Interviewer: An arginine on a helix of our target, an Smr domain-containing protein, sits against both CDR1 and CDR2 of the starting nanobody.

The target sequence is: MLSLDLHPIFRNNRDIELALRQFLFRANHSGERVVEIIPGKGSGRLKARVLAFLDQKHIRRLYVRREVDAGNTGRILIYFQ

The starting nanobody is: QVQLVESGGGLVQAGGSLRLSCTASGRSISLYVMAWFRQAPGKERDRVSAIIDIINKTWYHDSVKGRFTISRDNAKNTVYLQMNSLKPEDTAVYYCAANPRVSFDDYYGNLYWGQGTQVTVSS

Modelled complex:
Amino acid sequence: MLSLDLHPIFRNNRDIELALRQFLFRANHSGERVVEIIPGKGSGRLKARVLAFLDQKHIRRLYVRREVDAGNTGRILIYFQ
Amino acid sequence: QVQLVESGGGLVQAGGSLRLSCTASGRSISLYVMAWFRQAPGKERDRVSAIIDIINKTWYHDSVKGRFTISRDNAKNTVYLQMNSLKPEDTAVYYCAANPRVSFDDYYGNLYWGQGTQVTVSS
């Protein structure tokens, strides 16, 4: 499964925003059925930011549904079909 | 599963140039972190360069910075390593690697590897 792991490498908001947008657009365009986003550990601030990003109207149109893992990493599965 | 095949290795004199290619099959590499590693005899396998295409960032080991350039052609599902100003210490087997996790942290655990291509730099 293809995965975007935001925590250990992306330390600035610009890189996070770009990575999220490019990852979802390219996954949708390439015909991926399901991908994973790992917001990482912490206070849950990055996870909440990822969920808010996913709720934007133009982003919501890229995928069918999501599943949020309740664990510490709070991984998010994105289904395109 | 992505499958990787390297090519372009060979024997070259110091100061010369080579271009390595890594062609992927089975999956598009557009979402992978693609990297080149090298292993000299008796040494550990070391990361030489990497490219994170989705945020348009590249990384180079200090020993090759300014001499080597990583690039990719998504239409050909291929990653390149242009190696200029080659030195005898660049002699190694060069490996292409694909990380399905967009991260620099997992050098050995979750990478897909090619079979390697020999580069030999004579003085």

Numbering runs sequentially along each chain, without an antibody scheme. How is each mutant judged?

Designer: Against the baseline, meaning the best design so far. Structures and outcomes alike are computed, so each verdict comes from a prediction and none from a measurement.

Interviewer: Binder Asp53, in CDR2, forms a salt bridge with that arginine, target Arg26. What does D53S do to predicted affinity?

Designer: It lowers it, so the starting design stays. The mutant cannot be placed reliably on the target, which leaves no new contacts to read. Serine is polar but uncharged, so the likely cost is the lost attraction to the arginine.

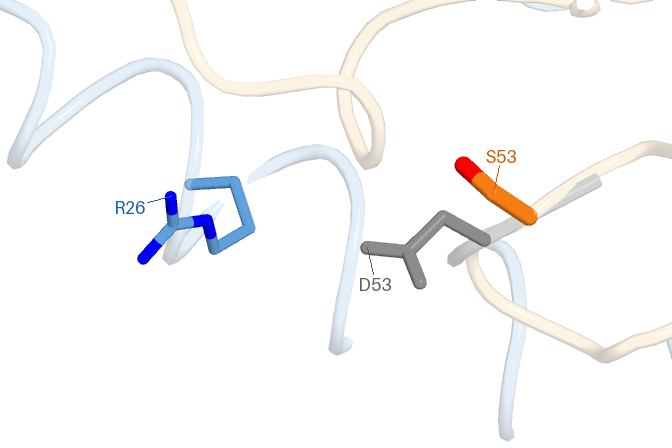
The D53S substitution beside target Arg26, with the old side chain in gray, the new one in orange and target residues in blue. Each close-up shows one of several predicted models, with close polar atoms joined by dashes; only those that persist from model to model count as bonds in the text.

Interviewer: Binder Ser103, in CDR3, only grazes target Asp5 and Ile9. Is S103W favourable or unfavourable for modelled binding?

Designer: Unfavourable, and serine stays. No dependable arrangement of the complex emerges. My inference is that the bulky indole ring does not fit where the loop runs close to the target.

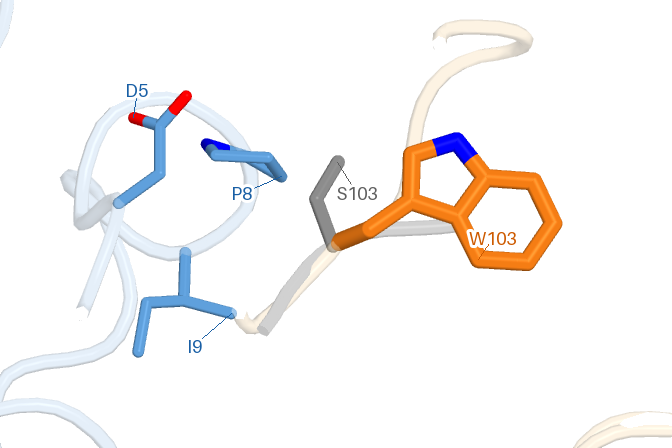
The S103W substitution with target Asp5, Pro8 and Ile9.

Interviewer: Binder Arg101, also in CDR3, rests against target Asp5 and makes a salt bridge with it. Does R101N compromise predicted binding relative to the baseline?

Designer: Yes, severely, so it is dropped. The binding geometry becomes uncertain. Asparagine is shorter and neutral, and probably supplies neither the reach nor the positive charge that suits the aspartate.

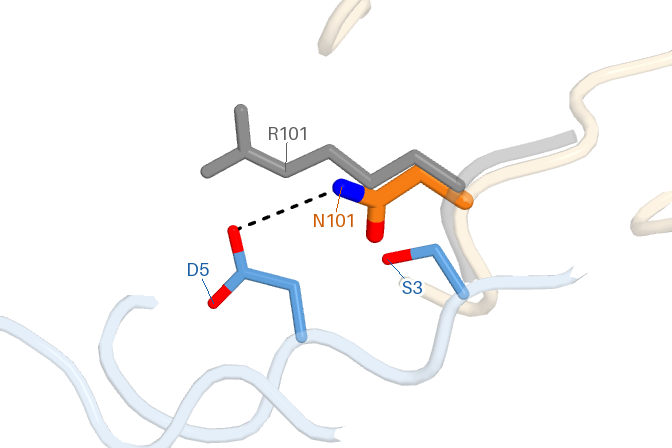
The R101N substitution with target Ser3 and Asp5.

Interviewer: Binder Val33, in CDR1, has no lasting contact with the target. Is the V33T mutant's computed binding stronger or weaker?

Designer: Neither; it is about equal, and valine stays. Threonine makes no consistent contact either. It has nearly the same shape, and exchanging a methyl for a hydroxyl seems to matter little here.

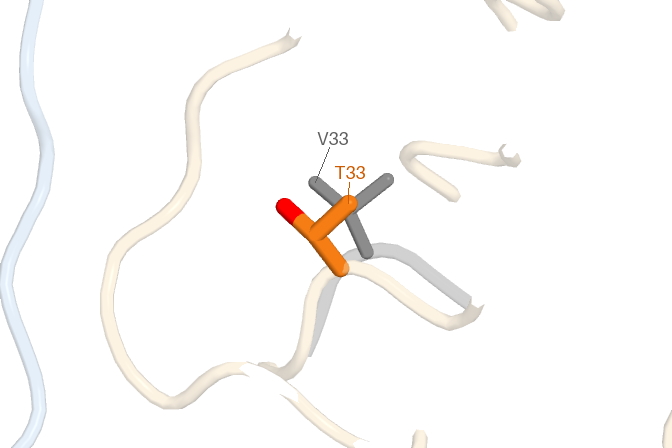
The V33T substitution, with no target residue near enough to draw.

Interviewer: Binder Ser28 is another CDR1 residue without a regular partner on the target. Does S28P raise predicted binding?

Designer: It does, and this mutant becomes the baseline. The proline has no regular partner either, but binder Leu31 now also lies against target Ser30. Proline restricts the backbone, so it may hold CDR1 in a shape that presents the leucine better.

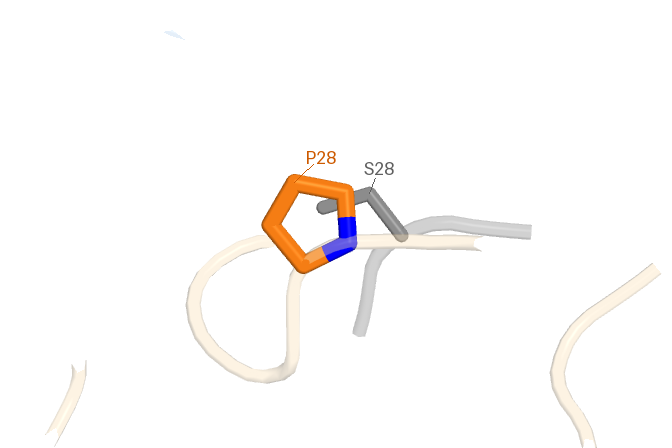
The S28P substitution, with no target residue within drawing range.

Interviewer: Binder Gly109, in CDR3, does not consistently touch the target. What does G109D do to expected affinity?

Designer: Nothing meaningful; it holds steady, and glycine is kept. The aspartate finds no stable contact, which is probably why the added charge has so little effect.

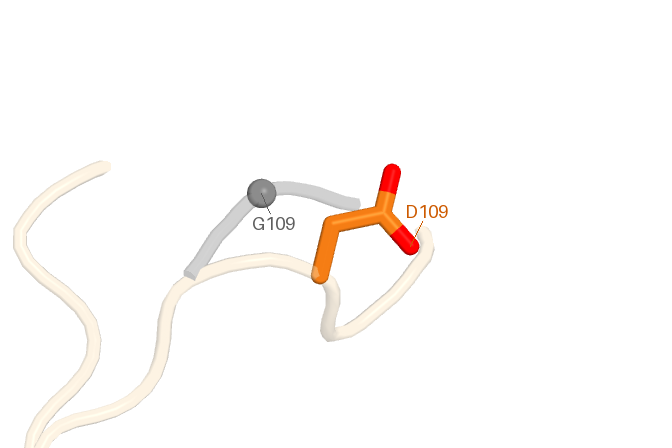
The G109D substitution, with no target residue close enough to show.

Interviewer: Binder Tyr32, in CDR1, leans on target Leu2. Is Y32M favourable or unfavourable in the prediction?

Designer: Strongly unfavourable, so tyrosine stays. The mutant has no trustworthy placement on the target. Methionine is hydrophobic too, but its flexible chain may be a poor replacement for a flat ring, either against the leucine or in supporting the binder's own loops.

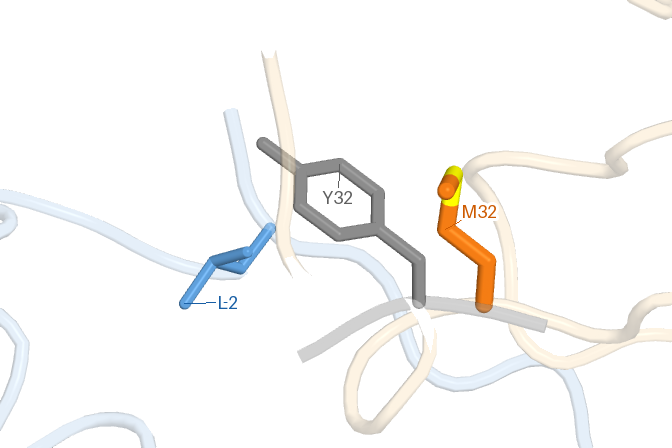
The Y32M substitution with target Leu2.

Interviewer: In this baseline, binder Phe104 of CDR3 just brushes target Ile9. Does F104Y compromise modelled binding?

Designer: No, it matches the baseline, which stays as it is. Tyrosine settles more fully against Ile9, without a clear benefit. Either aromatic ring appears acceptable here.

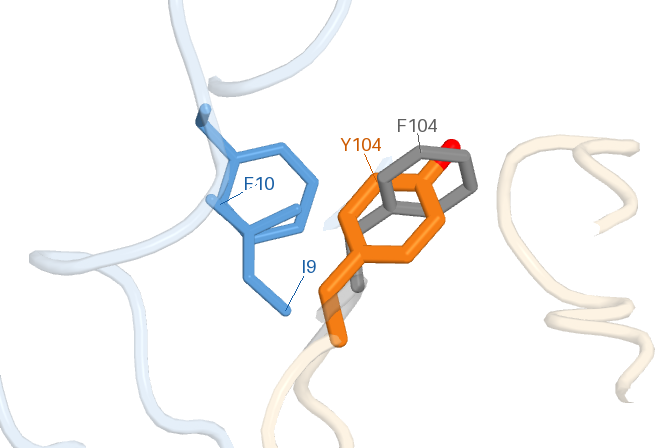
The F104Y substitution with target Ile9 and Phe10.

Interviewer: Binder Pro100, in CDR3, shares a backbone hydrogen bond with target Ser3. Is predicted binding stronger or weaker with P100D?

Designer: About equal, so proline remains. Aspartate keeps that bond, which needs no particular side chain, and this may explain the tolerance. Binder Ser30 loses its packing against target Arg26, and binder Tyr32 loses its contact with target Leu2. That suggests the damage from Y32M involves more than the leucine contact alone.

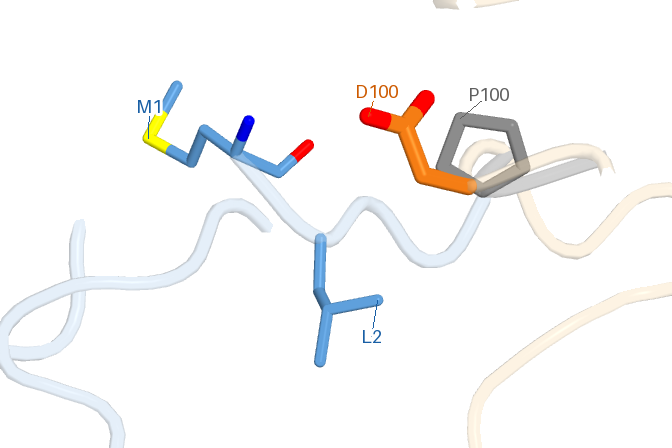
The P100D substitution with target Met1 and Leu2.

Interviewer: With Pro28 in the binder, its Asp53 still pairs with target Arg26. Does D53S raise computed binding in this background?

Designer: It doesn't; it lowers it sharply, and aspartate stays. The serine has no persistent contact with the target. Binder Ser103 comes to rest on target Asp5, but that apparently cannot make up for the missing salt bridge.

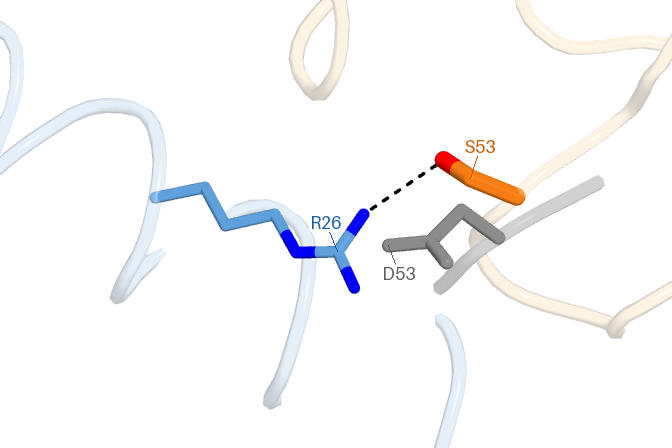
The D53S substitution in the Pro28 background, with target Arg26.

Interviewer: Binder Val102, in CDR3, makes backbone-to-backbone hydrogen bonds with target Ser3 and Asp5, and sits against target Leu4. What does V102H do to predicted affinity?

Designer: It raises it, and His102 joins Pro28 in the baseline. Histidine hydrogen-bonds to the backbone of target Ser3, keeps the Leu4 contact and reaches target Phe23, though valine's backbone pairing is no longer seen. In CDR2, binder Ile52 and Ile54 gain contact with target Phe10, and binder Ile55 with target Asp15. Packing is lost between binder Ser30 and target Arg26, and between binder Arg101 and target Asp5. The larger ring plausibly fills space between the target's strand and helix while offering a polar group, although the shifts elsewhere may contribute.

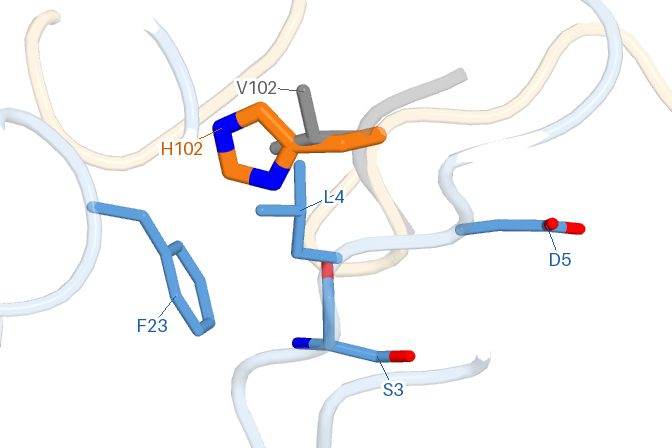
The V102H substitution with target Ser3, Leu4, Asp5 and Phe23.

Interviewer: Binder Pro100 still has its backbone bond to target Ser3. Is P100S favourable or unfavourable for modelled binding?

Designer: Neither; it looks neutral and is not carried forward. Serine keeps the bond and touches target Leu2, and binder His102 gains a backbone bond with target Asp5. Meanwhile, binder Ile52 and Ile54 lose contact with target Phe10. The gains and losses may cancel, and as with aspartate, the backbone seems to be what matters here.

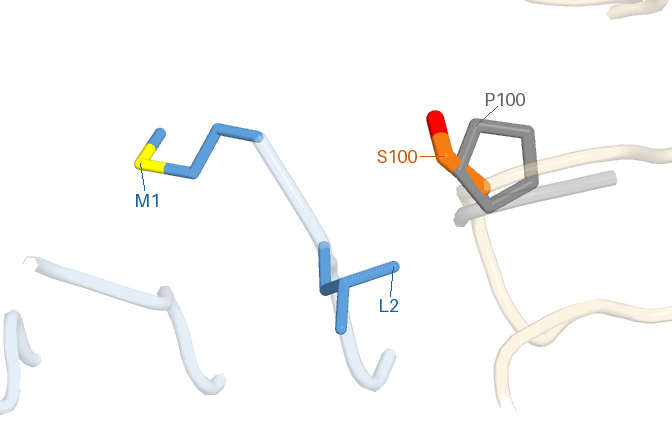
The P100S substitution with target Met1 and Leu2.

Interviewer: Binder Ser103 now lies against target Asp5. Does S103N compromise predicted binding relative to the baseline?

Designer: No, it's an improvement, and Asn103 is carried forward. Asparagine keeps the packing and adds a hydrogen bond to Asp5. Its amide probably reaches a partner that serine's short hydroxyl misses. Tryptophan fares worse in the starting background, so a modest polar extension seems to suit this spot better than bulk.

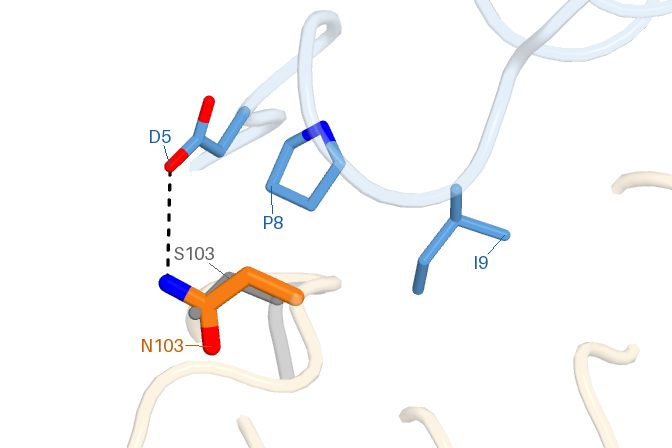
The S103N substitution with target Asp5, Pro8 and Ile9.

Interviewer: The baseline now carries Pro28, His102 and Asn103, and its Asp53 remains bridged to target Arg26. Is computed binding stronger or weaker with D53S here?

Designer: Much weaker, so the baseline is unchanged. This time the serine does hydrogen-bond to Arg26. I infer that a neutral hydrogen bond cannot replace the pairing of opposite charges.

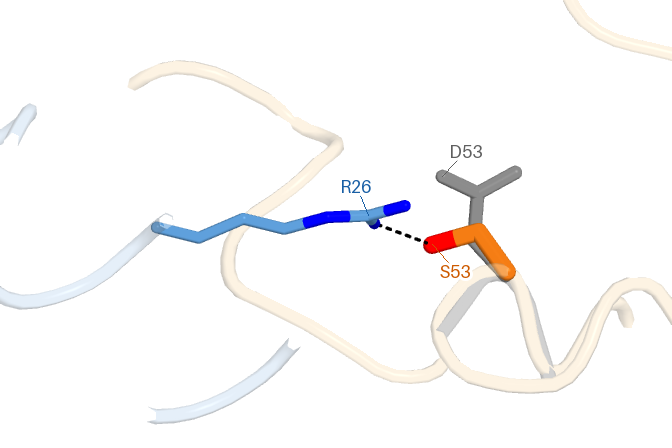
The D53S substitution in the Pro28, His102 and Asn103 background, with target Arg26.

Interviewer: Binder Asp105, in CDR3, sits near target Asp5, which has the same charge. Does D105E raise predicted binding?

Designer: It doesn't; it lowers it, and aspartate is kept. Glutamate leaves a negative charge close to Asp5. Its extra length might worsen the repulsion or disturb the loop, but the contacts do not explain the difference.

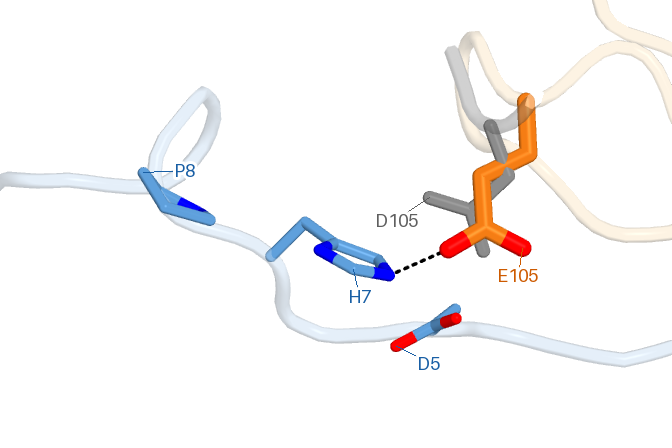
The D105E substitution with target Asp5, His7 and Pro8.

Interviewer: Back at binder Asp53, the salt-bridge partner of target Arg26, what does D53G do to expected affinity?

Designer: It lowers it greatly, and the substitution is dropped. Glycine's backbone hydrogen-bonds to Arg26, but binder Arg72 now lies near that same positive charge, and binder Tyr32 loses touch with target Leu2. As with serine, the missing negative charge is the likeliest cause, perhaps compounded by repulsion between the arginines and a looser loop.

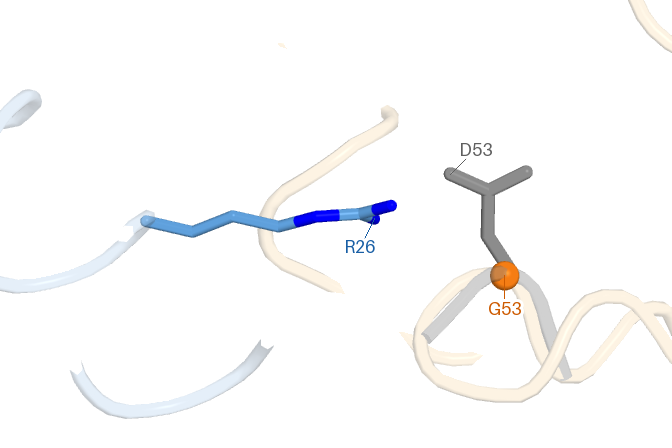
The D53G substitution with target Arg26.

Interviewer: Which design comes out best overall?

Designer: The one combining S28P, V102H and S103N. Its predicted binding is far better than that of the starting nanobody, and its interface is modelled with confidence.

Its sequence is: QVQLVESGGGLVQAGGSLRLSCTASGRPISLYVMAWFRQAPGKERDRVSAIIDIINKTWYHDSVKGRFTISRDNAKNTVYLQMNSLKPEDTAVYYCAANPRHNFDDYYGNLYWGQGTQVTVSS

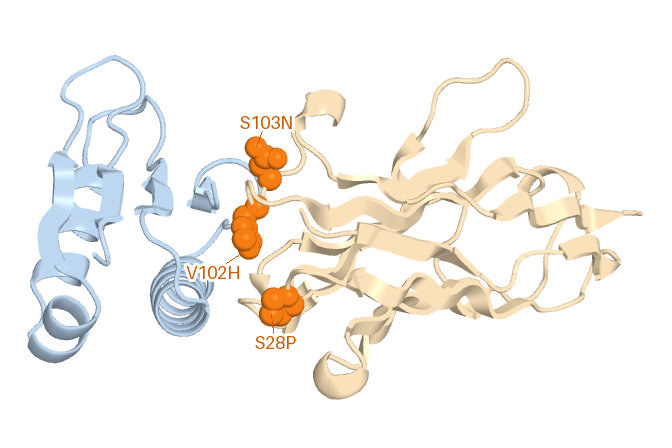
The whole final complex, with the target in pale blue, the binder in pale orange and the side chains that differ from the start as orange spheres.

Interviewer: So what does this target want from a binder?

Designer: The predictions favour a negative charge at binder position 53, facing target Arg26. They also favour a CDR3 that runs along the target strand from Ser3 to Asp5. There, binder position 100 bonds through its backbone and accepts proline, serine or aspartate. Position 101 prefers arginine to asparagine, although in the final complex it touches target Ser3 and shares a backbone bond with target Asp5, so its original salt bridge may not be the whole story. Position 102 benefits from a ring that can both pack and hydrogen-bond, and position 103 from a small amide beside target Asp5. Phenylalanine or tyrosine serves at 104, against target Ile9.

In CDR1, the predictions favour proline at 28 and tyrosine at 32. Binder Leu31 covers target Leu2, the CDR2 isoleucines cover a patch around target Phe10 and Ala19, and binder Arg27 and Lys57 pair with target Glu32 and Asp15, respectively. No mutant tests those residues, so their importance is inferred from the structure alone.

The changes to avoid, by these predictions, are removing the charge at binder position 53, trading Tyr32 for methionine or Arg101 for asparagine, putting tryptophan's bulk at 103, and lengthening the acid at 105.